# Side-chain changes in a minibinder against a Streptomyces PqqD family protein

A site built around an exposed β-strand poses a twofold chemical problem: its backbone needs hydrogen-bond partners, while the surrounding aromatic, aliphatic and charged side chains each need suitable neighbours. The target here, a PqqD family protein from Streptomyces, presented such a strand beside helices and loops. All structures were computed, and each outcome reflects a predicted score for the interface, not a measured affinity.

Target sequence: MPLADTRRLRLVGSLHLQPGPEGTAQVVDDRTFTAAHVNTSARILLEALREPRTQEDLQAIFAKAADCSQKETVGPVARLVEELVEYGWVEEVDGEA

Starting 93-residue minibinder: PPRYRLTVFVYEVGDGDFVLYVTIVDENGEEREYRYDIRFDDDTAILSYDGQKVESDARPFIHIFFFVDDNTVFIIEVHLDEEGRLEVRVRVQ

This is the structural model for those sequences.
């Protein structure tokens, strides 16, 4: 479970994100020799995380992109962020300048 | 349980050269197919897909993730065994 929404998150520096068909994306990471095909939801968050973001920032961005209420994005964003951090694609930056 | 079926076909097209086809079928029978070209050379590996490539100088394991919906991720782990055969494992999360 992630901690409070005050942490800022971003893509790890080795991760490269490229648009795919129908709102999907392709991900490659040379450091871990990884490739991925991500769906629209994951692409929205990964694109947003090119810049440091809080979970609240991500909820607002995802709500706008998915044309739904921000309240509805709280659970899905939290779960997806947890997975992206677990895979090593997203990192915290609050403790770093 | 997962409502998707993932199938992997592997073709060796040369010594250390492989083509990997991944097919994903959803619950409605809709199929999507992905083609990867994989080359192993000593301790290095190159994975190519749709004009992108990933190179490794010391890690022969390849990980390919498929986010098939908001609740399901397939993870394909690929490496070359000691006999020169491509070993493929599939996990679901």
């Amino acid at each position: 479970m992630p901690l409070a929404d005050t942490r800022r998150l971003r893509l790890v520096g080795s991760l490269h994100l490229q648009p795919g068909p129908e709102g999907t994306a392709q991900v490659v990471d040379d450091r871990t020799f990884t490739a991925a095909h991500v769906n629209t939801s994951a692409r929205i968050l990964l694109e947003a995380l090119r810049e440091p973001r809080t979970q609240e920032d991500l909820q607002a961005i995802f709500a706008k992109a998915a044309d739904c209420s921000q309240k509805e994005t709280v659970g899905p964003v939290a779960r997806l962020v947890e997975e992206l951090v677990e895979y090593g694609w997203v990192e915290e930056v609050d403790g770093e300048a | 349980p997962p409502r998707y079926r993932l199938t992997v076909f592997v073709y060796e097209v040369g010594d250390g050269d492989f083509v990997l086809y991944v097919t994903i079928v959803d619950e409605n029978g809709e199929e999507r197919e992905y083609r990867y070209d994989i080359r192993f050379d000593d301790d290095t590996a190159i994975l190519s897909y749709d004009g992108q490539k990933v190179e490794s100088d010391a890690r022969p394991f390849i990980h390919i993730f498929f986010f098939v919906d908001d609740n399901t991720v397939f993870i394909i782990e690929v490496h070359l065994d000691e006999e020169g055969r491509l070993e493929v494992r599939v996990r679901v999360q």

In the starting model, binder strand 6 paired with the target backbone from F33 to H37. Every mutation was made in the binder, and each mutant was built on and compared with the baseline, the best design up to that point.

## 1. R32→Y and F66→W

Binder R32, on strand 3, formed a salt bridge with target E22, while F66, on strand 6, lay against target H37. The mutant scored below the baseline and was discarded. No reliable binding mode emerged. Tyrosine cannot supply arginine's charge and tryptophan needs more room than phenylalanine, so either could have been responsible.

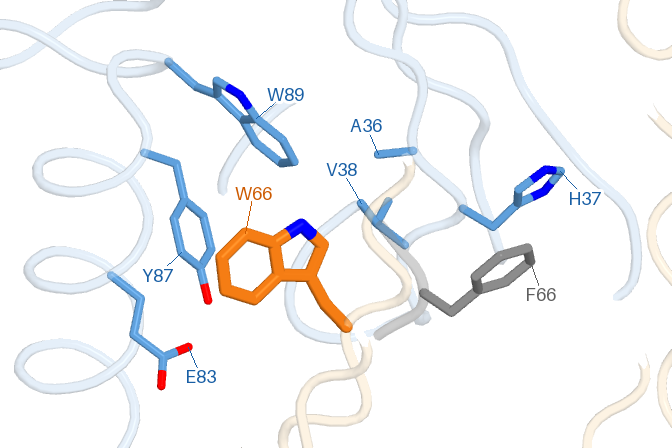
F66→W overlaid on the baseline pose near target H37, Y87 and W89, with the old side chain gray, the new one orange and target residues blue. Throughout, dashed lines are the polar contacts of just the one model drawn; only those that persist from model to model count as bonds in the text.

## 2. L47→N and F61→N

L47, on strand 4, rested against target F33, which the loop residue F61 only grazed. The predicted effect was strongly negative, and the complex could not be modelled with confidence. Two polar amides probably made poor surroundings for the target's phenyl ring, although their contributions were not separated.

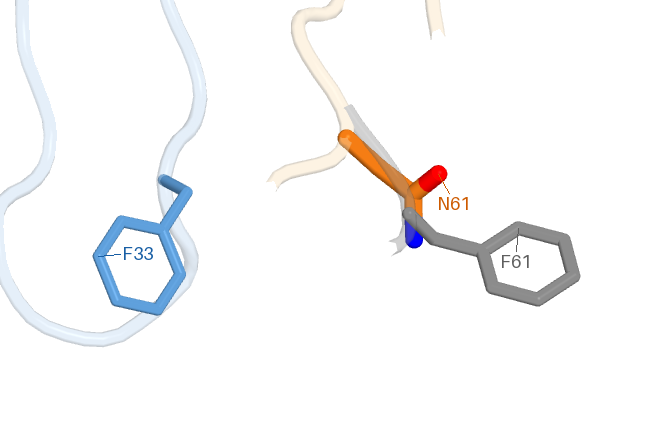
F61→N beside target F33.

## 3. Y34→W and F67→V

Binder Y34, on strand 3, leaned on target H37. F67, on strand 6, made a backbone hydrogen bond to that histidine and packed against target V38, N39, A42, Y87 and W89. This mutant was predicted to bind far more weakly, and its placement was uncertain. Valine was probably too short to fill the phenylalanine's space, though the bulkier W34 may also have interfered.

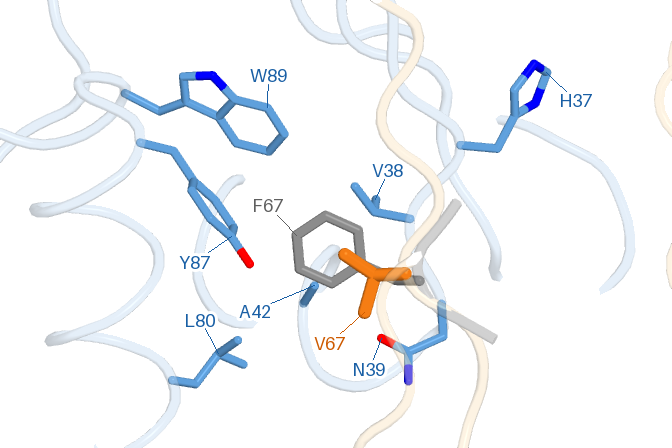
F67→V overlaid on the baseline pose among target V38, A42, Y87 and W89.

## 4. R32→D, I64→V and Q93→M

R32 paired with target E22, I64 on strand 6 brushed target A35, and the C-terminal Q93 both packed against and hydrogen-bonded to target Y87. The mutant scored far below the baseline, leaving no dependable model of its contacts. Aspartate would be expected to repel E22, and methionine lacks glutamine's hydrogen-bonding amide, but no single cause was isolated.

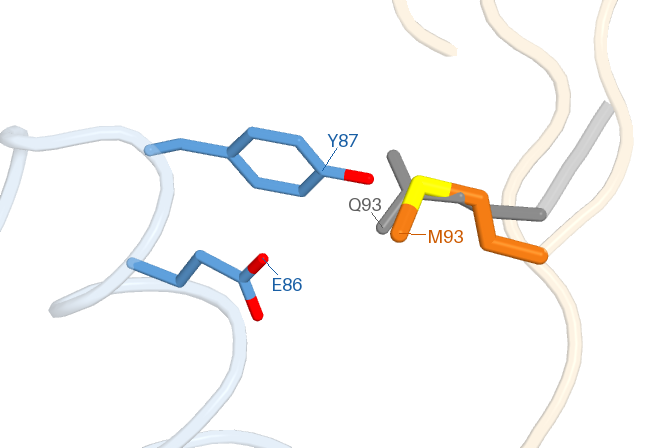
Q93→M near target E86 and Y87.

## 5. F65→Y and D70→S

F65 lay against target T34, A36, Y87 and W89, with its backbone bonded to target A35 and H37. D70, in a loop, hydrogen-bonded to target N39 and S41. Together the mutations were expected to hurt binding severely, and no convincing complex was obtained. The added hydroxyl may have crowded a snug site, or serine may have fallen short of the aspartate's partners.

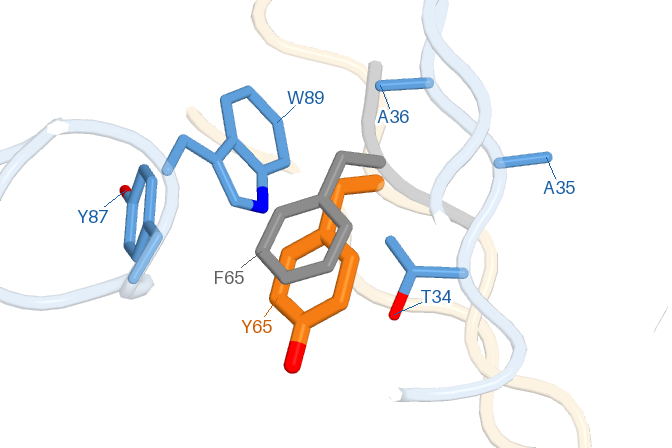
F65→Y overlaid on the baseline pose beside target T34, A36, Y87 and W89.

## 6. F67→W and Q93→S

Both original residues contacted target Y87, F67 through packing and Q93 through a hydrogen bond as well. The predicted effect was negative, with the binding geometry left unresolved. An indole may have been too large for position 67, so that aromatic character alone did not suffice, but shortening residue 93 offered another explanation.

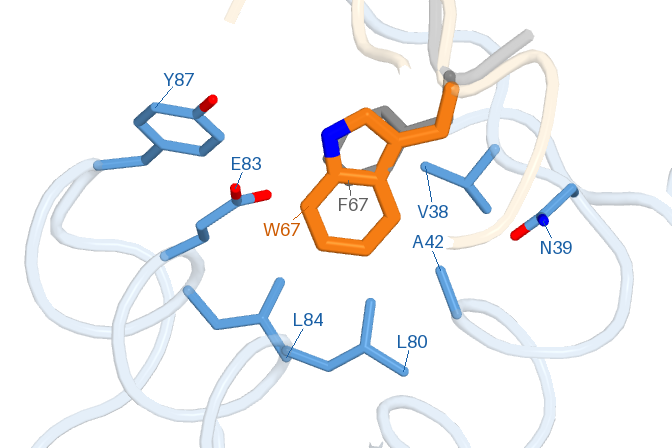
F67→W near target V38, A42, L84 and Y87.

## 7. Y49→M, F61→A and Q93→N

Y49, on strand 4, packed against target Q26 and H37, F61 skimmed target F33, and Q93 engaged target Y87. The mutant scored above the starting design and became the baseline. M49 now rested on target A35, A61 remained marginal to F33, and N93 kept the hydrogen bond to Y87. Flexible methionine may have suited the small hydrophobic surface of A35, although the gain belonged to the three mutations jointly.

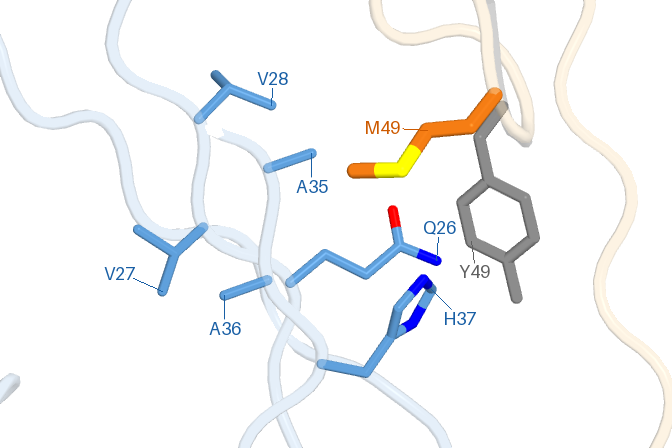
Y49→M near target Q26, V28, A35 and H37.

## 8. I64→D and F67→L

I64 had little contact with target A35, whereas F67 was surrounded by target V38, N39, A42, Y87, W89 and, in this baseline, L84. Much weaker binding was predicted, and no trustworthy arrangement was found. Leucine probably could not reproduce the ring's broad packing, while aspartate, a poor strand former, may have unsettled the pairing strand.

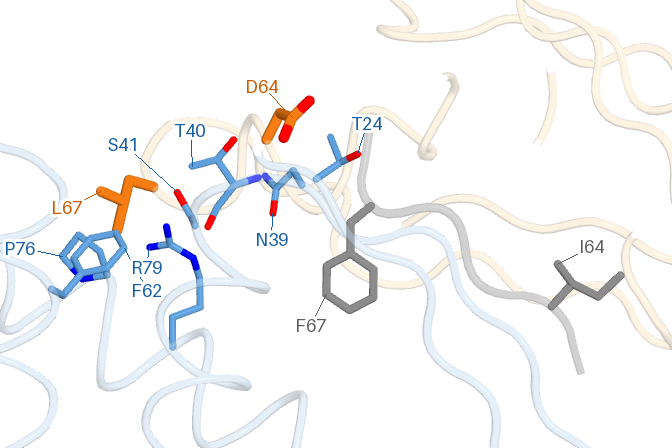
F67→L and I64→D overlaid on the baseline pose, with target N39, T40, S41 and P76 among the residues drawn.

## 9. V54→S and E55→K

On strand 5, V54 packed against target V28, D30 and F33, and E55 lightly touched the latter two. The mutant scored below the baseline. S54 hydrogen-bonded to D30 and still met F33 but lost V28, while K55 stayed peripheral. The new hydrogen bond may not have repaid the lost hydrophobic contact.

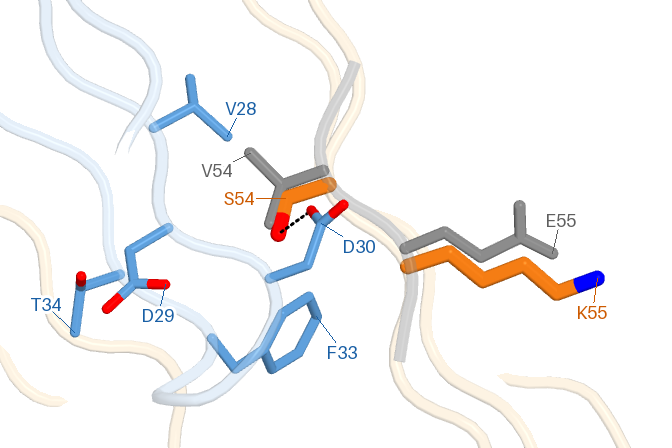
V54→S and E55→K beside target V28, D30 and F33.

## 10. S56→N and N93→R

S56, on strand 5, lay against target F33, and N93 hydrogen-bonded to target Y87. The mutant was predicted to bind more tightly, and both mutations were carried forward. N56 kept the F33 contact and added a hydrogen bond to the backbone of target D30, while R93 traded Y87 for a salt bridge with target E86. Both longer side chains reached new polar partners, so either could have contributed.

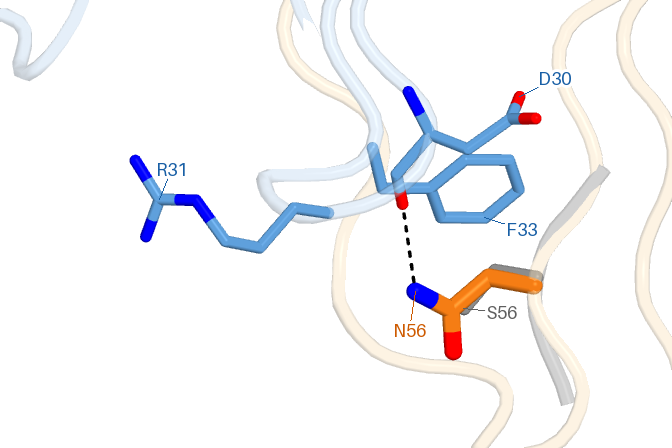
S56→N beside target D30, R31 and F33.

## 11. V54→R and F65→M

V54 covered target V28 and F33, while F65 sat against target T34, A36, Y87 and W89. The predicted effect was strongly negative. R54 retained only V28, but M65 kept all the phenylalanine's partners. Elsewhere, binder L47, D50 and H63 gained contacts with target F33, Q26 and T34, respectively. The contacts did not readily explain so large a drop; methionine may have fitted the aromatic neighbours less well than a rigid ring.

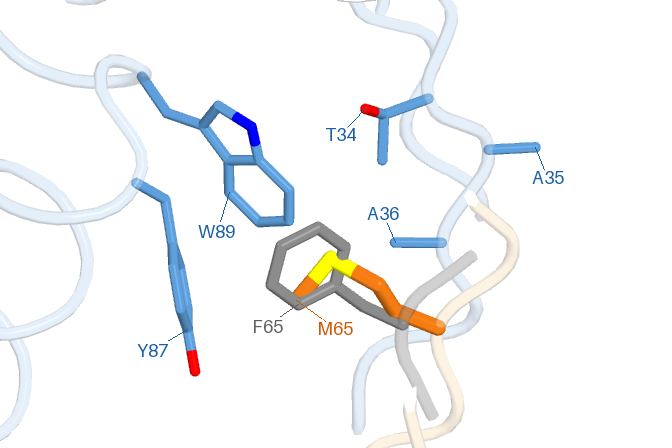
F65→M among target T34, A36, Y87 and W89.

## 12. A45→F, E55→R and D70→L

A45, on strand 4, touched target F33, E55 made a backbone hydrogen bond to target D30, and D70 bonded to target N39 and S41. The mutant scored far below the baseline and could not be positioned reliably. Leucine could not accept the aspartate's hydrogen bonds, and a large ring at position 45 may have collided with F33.

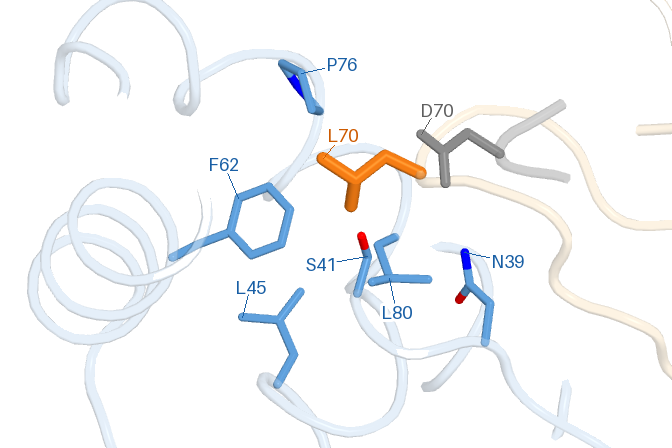
D70→L near target N39 and S41.

## 13. M49→E and V54→R

M49 rested on target A35, and V54 on target V28 and F33. This combination was expected to hurt binding greatly. Neither new residue held a consistent contact with the target. Placing a carboxylate against the nonpolar A35 was a plausible cause, though the arginine's role remained open.

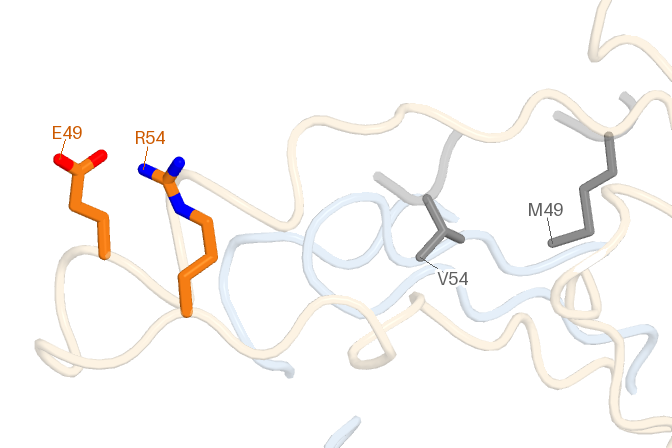
V54→R and M49→E with the old binder overlaid on the new pose, where no target residue is close enough to be drawn.

## 14. V54→R and I64→L

V54 again started against target V28 and F33, with I64 at the fringe of target A35. The predicted effect was positive, and the mutant became the baseline. R54 packed against V28 and formed a salt bridge with target D30, while L64 stayed marginal. Binder L47 gained contact with target F33, and D50 and H63 gained hydrogen bonds to target Q26 and the T32 backbone, respectively; binder Q52 lost its bond to target Q18.

Arginine's aliphatic stem and charged tip seemed suited to V28 and D30. Its presence here also pointed to F65→M and M49→E as the likelier liabilities in mutants 11 and 13, although L64 may have been needed for the gain.

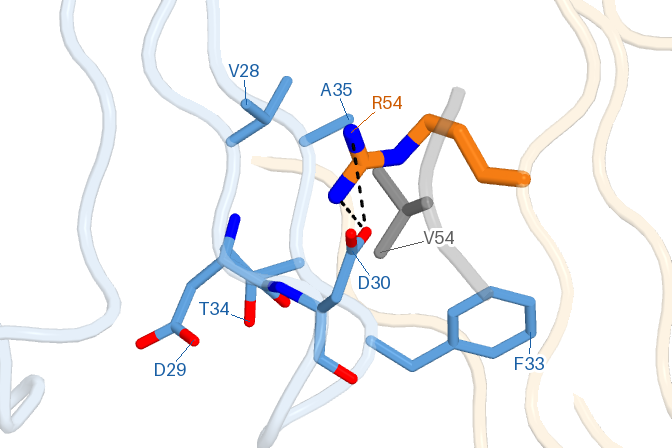
V54→R near target V28, D30 and F33.

## 15. F65→M and F67→V

Both phenylalanines packed against target Y87 and W89 and joined in the backbone pairing. The mutant was predicted to bind much more weakly. M65 kept its partners, while V67 added a backbone bond to target N39 but packed only against target V38 and Y87. Binder R93 gained a salt bridge with target E86, whereas N56, P60 and D70 lost contacts with target D30, F33 and N39, respectively. Preserved strand pairing apparently could not make up for the missing rings.

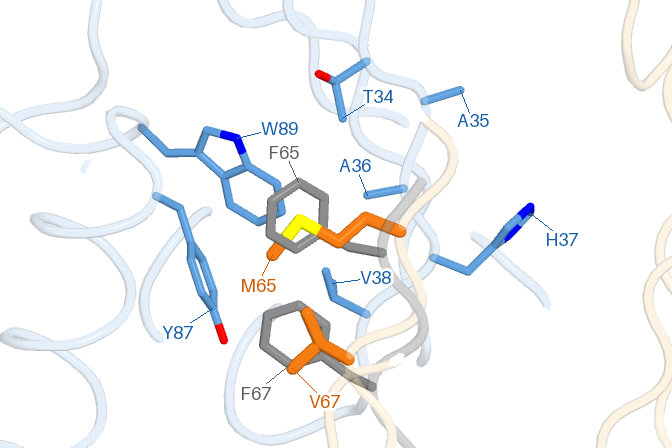
F65→M and F67→V beside target A36, V38, Y87 and W89.

## 16. I62→V and F65→I

I62, on strand 6, packed against target F33, and F65 against target T34, A36, Y87 and W89. The mutant scored far below the baseline, with no credible bound structure. Both side chains became smaller, and β-branched isoleucine probably mimicked the flat ring poorly.

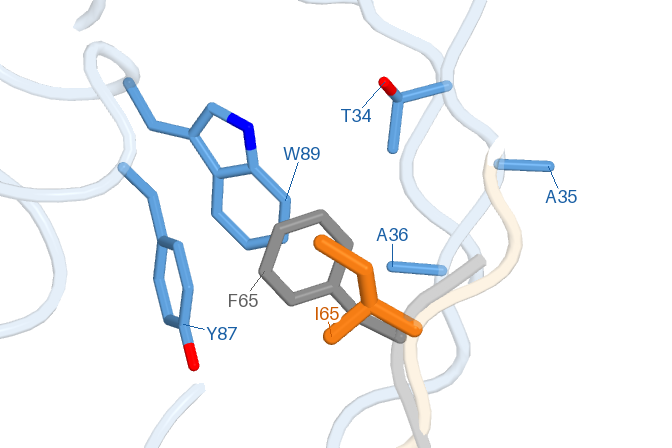
F65→I near target T34, A36, Y87 and W89.

## What the predictions favored at this site

Mutant 14 was the best design overall, scoring far above the start with a confidently modelled interface. It carried Y49→M, V54→R, S56→N, F61→A, I64→L and Q93→R.

Final sequence: PPRYRLTVFVYEVGDGDFVLYVTIVDENGEEREYRYDIRFDDDTAILSMDGQKRENDARPAIHLFFFVDDNTVFIIEVHLDEEGRLEVRVRVR

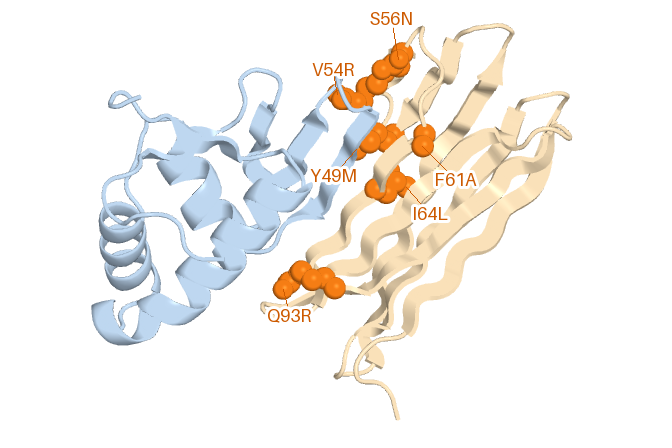
The final complex, with the target pale blue, the binder pale orange and side chains that differ from the start shown as orange spheres.

The predictions favored a binder strand paired with target F33, A35 and H37, presenting phenylalanines at binder positions 65 and 67 to target Y87 and W89. Every mutant that replaced either ring scored lower, whether the substitute was aliphatic or a larger aromatic. Target F33 was best served by largely nonpolar neighbours, including binder A45, L47, P60 and I62, and target A35 by binder M49.

Around this core, the favored design had complementary polar groups: binder R32 for target E22, R54 for D30, N56 for the D30 backbone, and D70 for N39 and S41. Binder R93 finally paired with target E83 and hydrogen-bonded to Y87.

Besides replacing the two rings, the changes to avoid appeared to be acidic residues at binder positions 32, 49 and 64, small polar residues at 47 and 54, and loss of the carboxylate at 70. Because mutations were always made in combination, each of these single-position preferences remained an inference.